# Nanobody substitutions at a strand and loop surface of CheW

The nanobody covered a patch of the Eubacteriales chemotaxis protein CheW made up of strands, a short helical turn and loops, including the end of the chain. This surface offered both hydrophobic side chains and exposed backbone groups able to form hydrogen bonds.

Target sequence: MAEETKNGYLELYCGDGYARVPMEQVGMILSRPEIIAVPGAPEDVAGMVYFHNRLIAVRYPQGAQRKSSYGCAVLICREDGGLYGLLADSLSGGDRLDTVYE

Starting nanobody (VHH): QLQLQESGPGLVKPSETLSLTCTVSGGSIRSVLLRNGWIRQPPGKGLEWIGHINFRGYSDYNPSLENRVTISVDTSKNQFSLKLSSVTAADTAVYYCARSHVARRDSYHRGQGTLVTVSS

Predicted complex (target, then binder):
């Protein structure tokens, strides 16, 4: 059996915003996502991203300020098999090379 | 030191499937922060990104190829692979496997490349 998925958390930073996600729930990380605006969306929803013929809602981490662009969208697996995204400019999983550049 | 080595047949008949494997040494592929991918360069043309996969199997493909391409990962062998179906002469190219980090888009490691010729 190869090395299993690391236990621990991925930390996401977006301005003053912060989120922490179990590493095993992280699916894919989209660099420089093109965010489709959704008029009337809840305050914490930045919009939608398109991935594999699916529109996936992306949200601001708590405390984040709205911006015109973001370094990445971290796609997170729900228990039902769906995906949602959290926006970030910097990532930390114990790896000091995790800053996403724009 | 990280090394990526392509392997597979150098000659493929039209309409058949091109199949290549990339073996990674000097580093593990087991991170969601790593993208394991394929690029190609047809003779006299520029580089074309084919797609990539992370070790959990989440993939993203060049839209122009996505109906013919499958990238797979075998974490137990520290390998990932490319299958491109229904090939024609237009698929003749030097194929490179490549690895990048999601936070360092402009830098990547790639293998020496392998020429695959599609010919009768």
């Amino acid at each position: 059996m190869a090395e299993e998925t690391k236990n621990g958390y991925l930390e996401l930073y977006c301005g003053d915003g912060y989120a922490r996600v179990p590493m095993e729930q992280v699916g894919m990380i989209l660099s420089r996502p093109e965010i489709i605006a959704v008029p009337g969306a809840p305050e914490d929803v930045a919009g939608m991203v398109y991935f594999h013929n699916r529109l996936i809602a992306v949200r601001y981490p708590q405390g984040a300020q709205r911006k015109s662009s973001y370094g990445c969208a971290v796609l997170i697996c729900r228990e039902d098999g769906g995906l949602y995204g959290l926006l970030a400019d910097s990532l930390s999983g114990g790896d000091r090379l995790d800053t996403v550049y724009e | 030191q990280l090394q990526l080595q392509e392997s597979g047949p150098g000659l493929v008949k039209p309409s058949e499937t091109l199949s290549l494997t990339c073996t990674v040494s000097g580093g593990s592929i087991r991170s969601v922060l790593l993208r394991n991918g394929w690029i190609r360069q047809p003779p006299g043309k520029g580089l074309e990104w084919i797609g990539h996969i992370n070790f959990r199997g989440y993939s993203d493909y060049n839209p122009s190829l996505e109906n013919r391409v499958t990238i797979s990962v075998d974490t137990s062998k520290n390998q990932f692979s490319l299958k491109l179906s229904s090939v024609t002469a237009a698929d003749t190219a030097v194929y490179y496997c490549a690895r990048s980090h999601v936070a360092r888009r402009d830098s990547y490691h790639r293998g020496q490349g392998t020429l695959v010729t599609v010919s009768s």

Every structure was predicted and every binding outcome inferred from those models, with nothing measured. Residues are numbered sequentially along each chain, not by an antibody scheme. Each mutant was made from and compared with the reference, the best design up to that point.

## 1. L33I

Predicted binding was weaker with L33I. In CDR1, Leu33 had only grazed the target's Ile29, Leu91 and Asp98, yet the mutant could not be placed confidently on CheW. Such light contacts did not explain the loss.

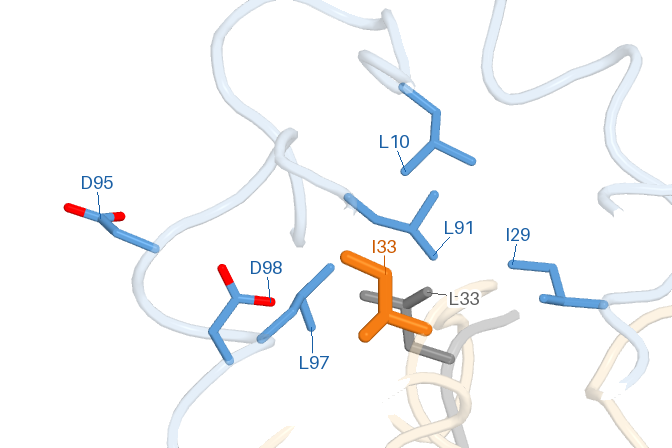
L33I, with the old side chain in gray, the new one in orange and target residues, including Ile29, Leu91 and Asp98, in blue. Throughout, dashed lines are the polar contacts of just the one model drawn; a bond that most other predictions lack is treated as absent in the text.

## 2. S59N

S59N left predicted affinity about the same, and the reference stood. In CDR2, Asn59 kept the backbone hydrogen bond that serine had made to target His52 and added another to that residue. Elsewhere, binder Ala103 lost contact with target Thr99, so the extra bond came with no net benefit.

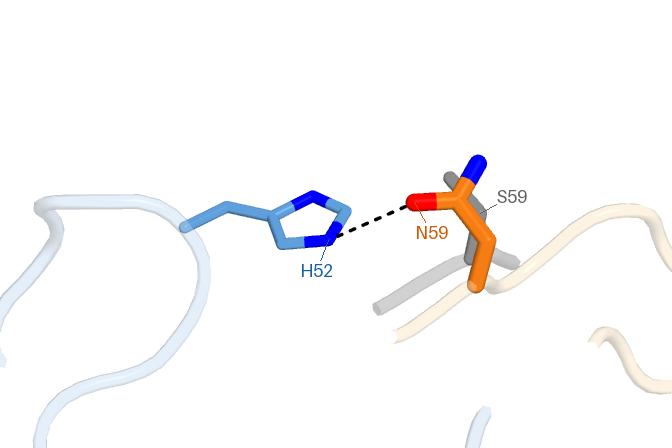
S59N beside target His52.

## 3. N54Q and Y58K

Computed binding went down with N54Q and Y58K. In CDR2, Asn54 had hydrogen-bonded to the backbone of target Gly27, while Tyr58 lay against target Gly27, Met28 and Cys77. The mutant had no reliable placement. Either lengthening the amide or trading a ring for a charge could have spoiled the fit.

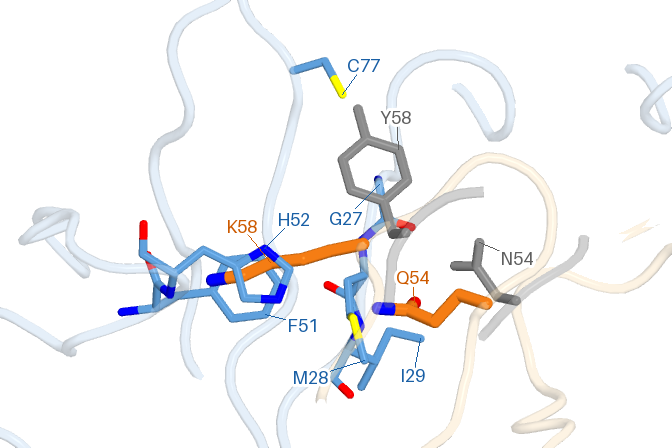
N54Q and Y58K laid onto the reference pose, near target Gly27, Met28 and Cys77.

## 4. A103F

A103F probably decreased predicted affinity. The small Ala103 of CDR3 had nestled against target Asp98, Thr99 and Val100. A phenyl ring may have been too large there, although the mutant's pose was too uncertain to show this.

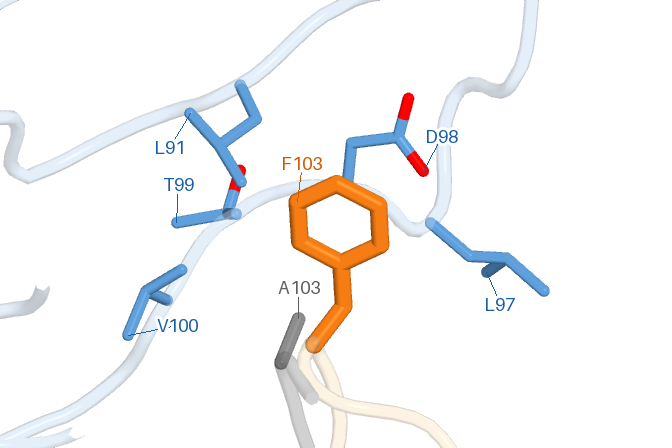
A103F laid onto the reference pose, near target Asp98, Thr99 and Val100.

## 5. R104L

With R104L, computed binding was essentially unchanged, and the substitution was not kept. Neither arginine nor leucine at this CDR3 position made a lasting contact with CheW, which may explain the tolerance in this design.

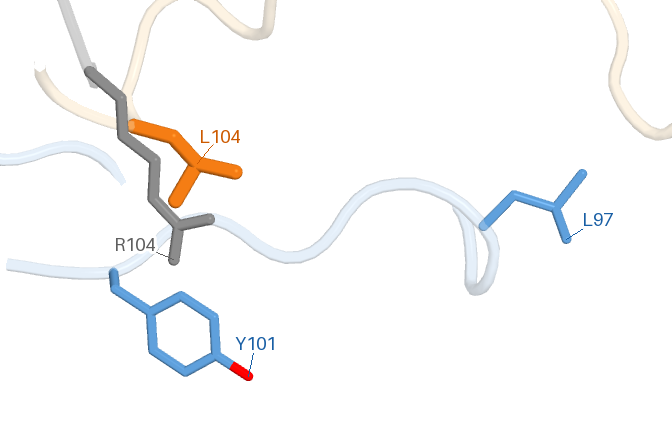
R104L with target Leu97 and Tyr101.

## 6. N54T

Predicted affinity decreased with N54T, and no dependable complex emerged. Threonine is polar but branched and shorter than asparagine, so it may have failed to reach the backbone of target Gly27 as binder Asn54 had.

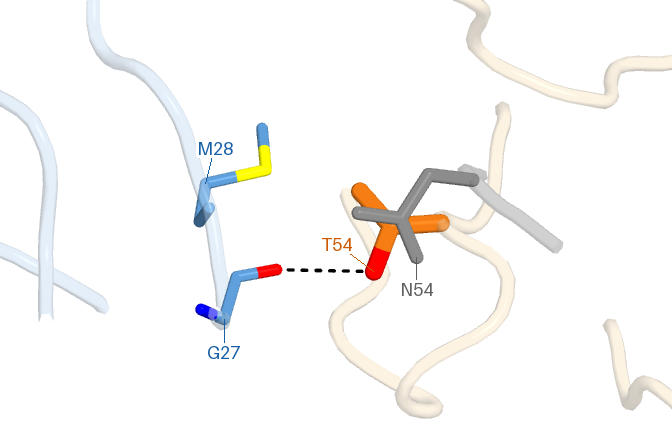
N54T beside target Gly27 and Met28.

## 7. R56Q and R104F

R56Q with R104F weakened predicted binding. In CDR2, Arg56 had hydrogen-bonded to the backbone of target Met23, Glu24 and Val26, whereas binder Arg104 had no steady partner. The mutant's position was unresolved. Losing a positive group near backbone carbonyls was a plausible cause, but the substitutions were not separated.

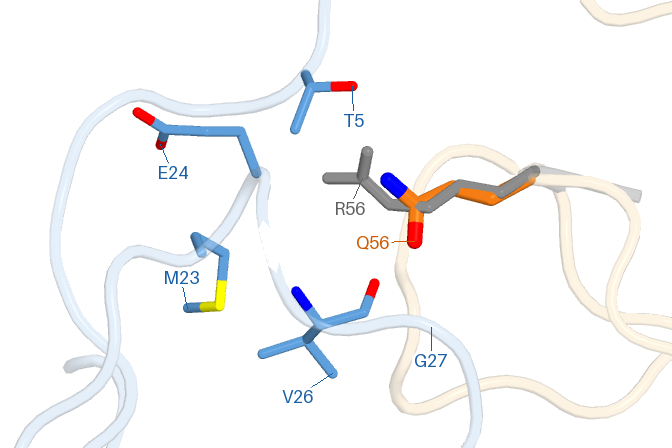
R56Q laid onto the reference pose, near target Met23, Glu24 and Val26.

## 8. V102M and R105P

Together, V102M and R105P lowered computed binding. In CDR3, Val102 had touched target Ile29 and made a backbone hydrogen bond to target Ser31, while Arg105 rested against the like-charged target Arg32. No convincing pose remained. Methionine's length or proline's backbone constraint may have outweighed any relief from charge repulsion.

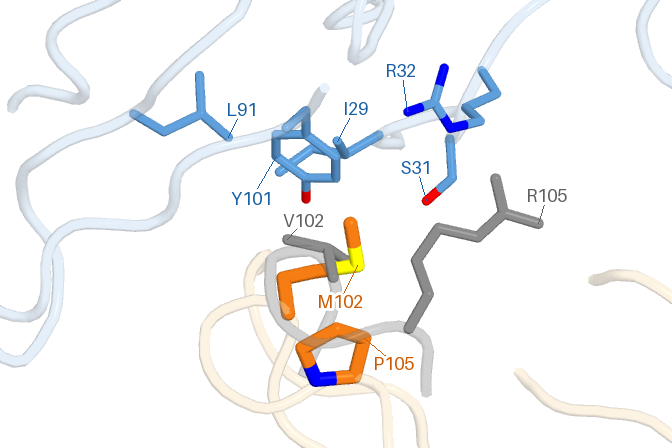
V102M and R105P near target Ile29, Ser31 and Arg32.

## 9. R35T and N54D

The mutant carrying R35T and N54D had weaker predicted binding and no well-defined placement. Arg35 of CDR1 had hydrogen-bonded to target Ser31 and the Ile29 backbone, a span threonine would struggle to cover. Aspartate at binder position 54 lacked the amide donor that probably engaged target Gly27. Either change could have mattered.

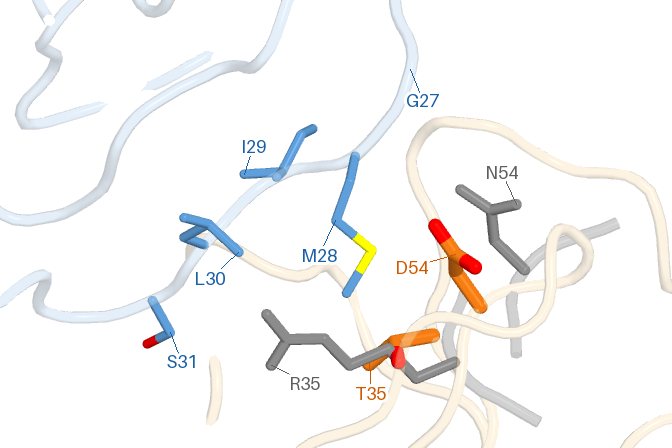
R35T and N54D along the target stretch from Gly27 to Ser31.

## 10. V32F

Computed binding fell with V32F. Val32 of CDR1 had made a hydrophobic contact with target Val26. The mutant could not be positioned reliably, perhaps because the larger ring crowded this spot.

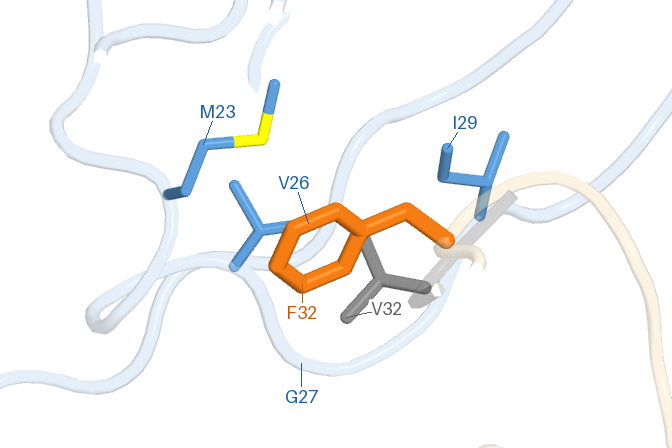
V32F near target Met23, Val26 and Ile29.

## 11. R56K and D60E

Predicted affinity increased greatly with R56K and D60E, and this mutant became the reference. Binder Lys56 kept arginine's hydrogen bonds to the backbone of target Glu24 and Val26, but not Met23. Also in CDR2, Asp60 had only brushed target Met28 and His52, whereas the longer Glu60 settled against Met28 and Leu30.

The pose shifted, and CDR3 gave up contacts with target Ser31, Thr99 and Arg32. Glutamate's reach, lysine's slimmer end group or both may have improved the fit.

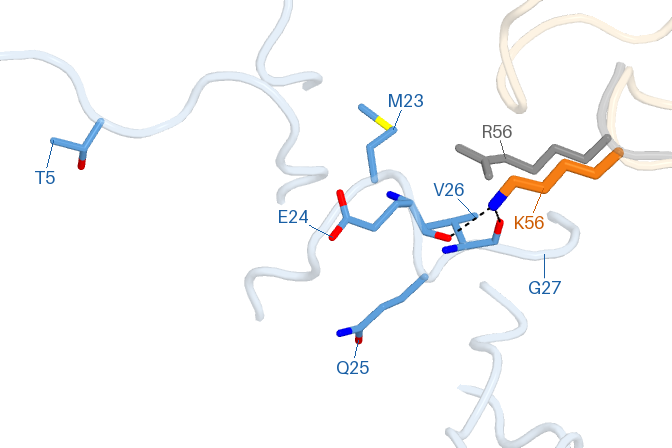
R56K beside target Met23, Glu24 and Val26.

## 12. R104T

R104T made predicted binding weaker. Both arginine and threonine at this CDR3 position only skimmed target Tyr101. The pose moved, but the contacts did not account for the decrease.

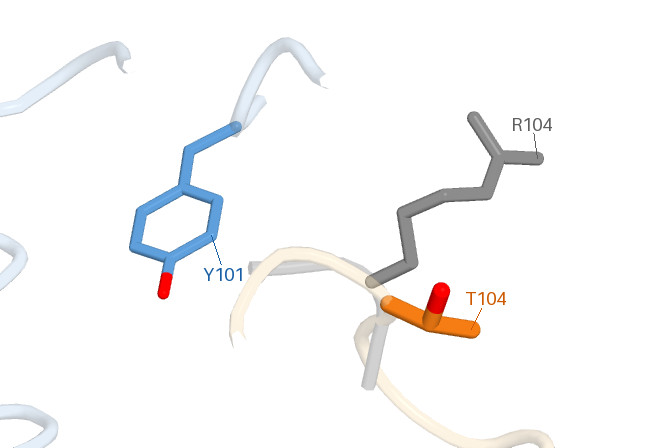
R104T near target Tyr101.

## 13. Y58I and S59V

Computed binding dropped sharply with Y58I and S59V. In the reference, binder Tyr58 covered target Gly27, Met28 and Phe51, and binder Ser59 made its backbone hydrogen bond to target His52. The mutant gave no trustworthy pose. Loss of the flat ring, or crowding by adjacent branched side chains, may have disrupted this part of CDR2.

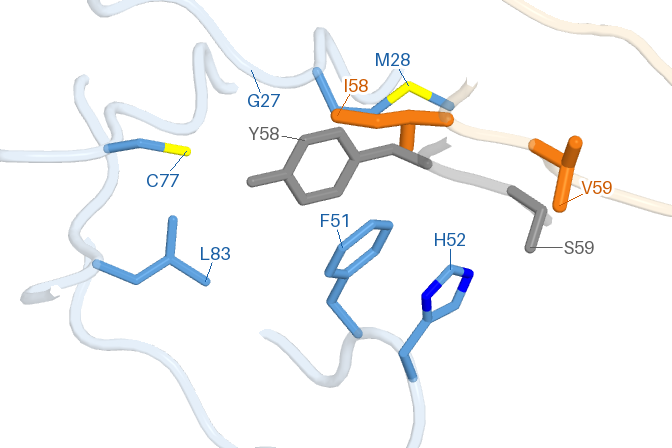
Y58I and S59V near target Gly27, Met28, Phe51 and His52.

## 14. N36W and Y58F

N36W with Y58F strengthened predicted binding, and both were carried forward. The pose shifted, but binder Phe58 covered target Gly27, Met28 and Phe51 as tyrosine had, so those contacts did not need the hydroxyl. Position 36 in CDR1 had no steady target contact before or after. The gain could have come from the more hydrophobic ring or an indirect effect of tryptophan.

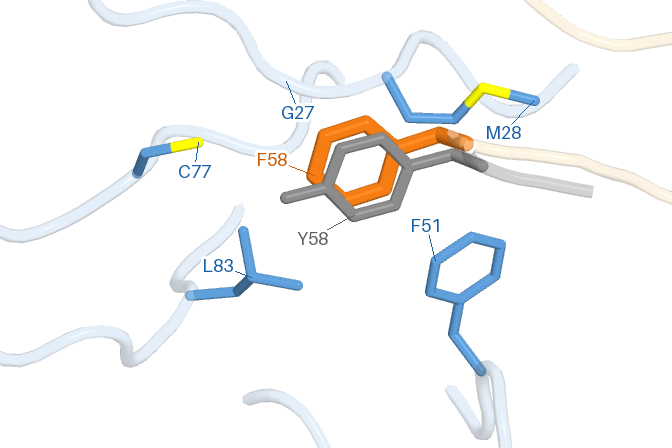
Y58F with target Gly27, Met28 and Phe51.

## 15. K56R and V102I

Predicted affinity decreased steeply with K56R and V102I. Binder Arg56 regained the hydrogen bond to the target Met23 backbone and leaned on Glu24, while binder Ile102 reached target Tyr101 as well as Ile29. In the shifted pose, binder Phe58 also met target Leu83. These added contacts did not explain the loss, though the bulkier residues may have impaired the overall fit.

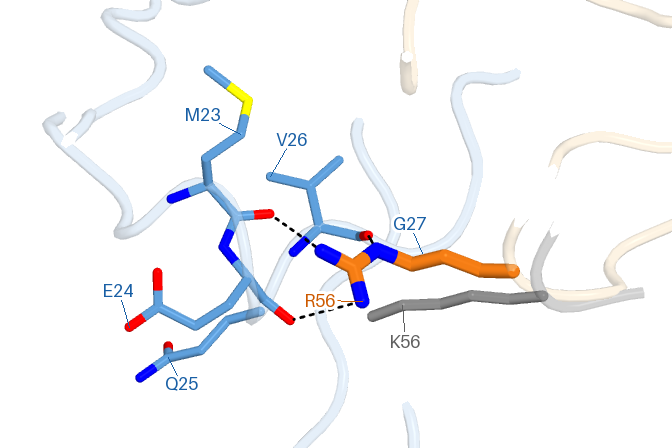
K56R beside target Met23, Glu24 and Val26.

## 16. Y108D

Computed binding went up with Y108D, giving a new reference. Tyr108 of CDR3 had lightly touched target Glu102, and aspartate had no steady partner. As the pose shifted, binder His101 met target Asp98, binder Val102 recovered its backbone hydrogen bond to target Ser31, and binder Ala103 formed a backbone-to-backbone hydrogen bond with target Tyr101. The benefit therefore seemed indirect, arising from better seating of CDR3.

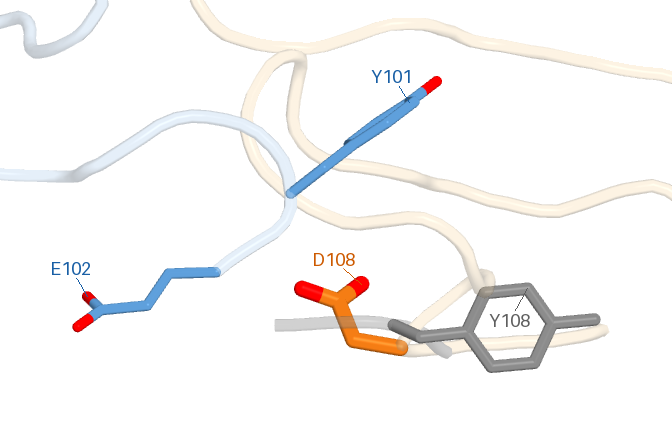
Y108D near target Tyr101 and Glu102.

## 17. E60Y and R105P

Predicted binding was much weaker with E60Y and R105P. Binder Tyr60 only grazed target Met28, where glutamate had lain against Met28 and Leu30, and binder Pro105 lost arginine's contact with target Tyr101. Target Met23 gained a backbone hydrogen bond from binder Lys56 but lost contact with binder Val32. Both substitutions removed packing, so either could have been responsible.

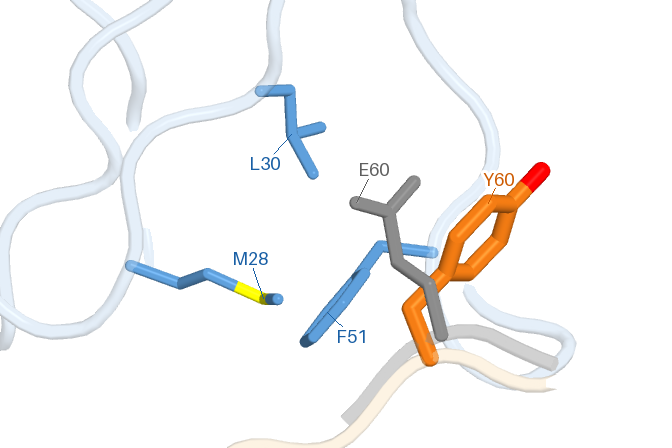
E60Y near target Met28, Leu30 and Phe51.

## 18. K56R and V102I

Applied to the reference that now carried Y108D, K56R and V102I again sent computed binding far down. Binder Arg56 lay against target Glu24 and bonded to its backbone, but lost the bond to Val26. Binder Ile102 added a contact with target Tyr101, and neighboring CDR3 contacts rearranged. Binder Arg35 lost its bond to target Ser31, and binder Glu60 parted from target Leu30, suggesting that added bulk disturbed the fit along the strand.

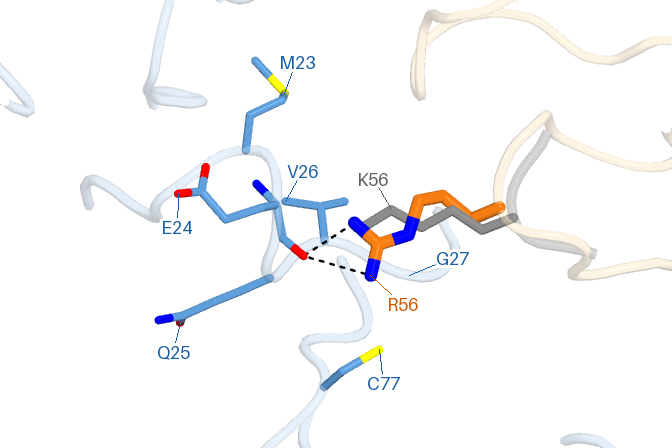
K56R with target Glu24, Val26 and Cys77.

## The best design and what CheW favors

The best design was mutant 16, which carried N36W, R56K, Y58F, D60E and Y108D. Its predicted binding was far stronger than that of the starting nanobody, and its interface was modelled with confidence.

Final sequence: QLQLQESGPGLVKPSETLSLTCTVSGGSIRSVLLRWGWIRQPPGKGLEWIGHINFKGFSEYNPSLENRVTISVDTSKNQFSLKLSSVTAADTAVYYCARSHVARRDSDHRGQGTLVTVSS

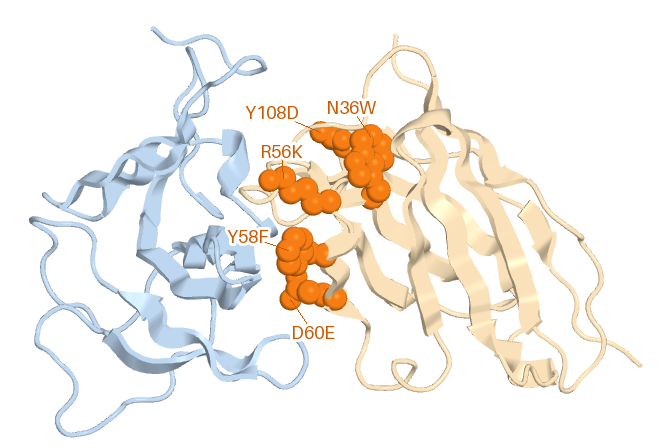
The final complex, with CheW in pale blue, the nanobody in pale orange and side chains that differ from the start as orange spheres.

The predictions favored polar binder side chains that reached the target's exposed backbone: Arg35 to Ile29, Asn54 to Gly27, and Lys56 to Glu24 and Val26. Beside them, they favored an aromatic ring at binder position 58 over target Gly27, Met28, Phe51 and Leu83, and glutamate at position 60 against target Met28 and Leu30. Lys56, Phe58 and Glu60 each arrived in a double mutant, so their individual contributions remained uncertain. Binder position 59 held target His52 through its backbone and accepted serine or asparagine.

Compact hydrophobic residues suited the other contacts, with binder Val32 on target Met23 and Val26, binder Val102 on target Ile29, and binder Ala103 on target Asp98 and Val100. Aspartate at binder position 108 appeared to help CDR3 settle against the end of the target chain, where binder Arg104 formed a salt bridge with Asp98 and binder Arg105 rested on Tyr101.

Within the binder, the predictions argued against replacing Asn54, against isoleucine at 33 or threonine at 104, and against phenylalanine at 32 and probably 103. They also disfavored the pairs that removed the ring at 58, put proline at 105 or combined Arg56 with Ile102. On this surface, added contacts alone did not ensure stronger predicted binding.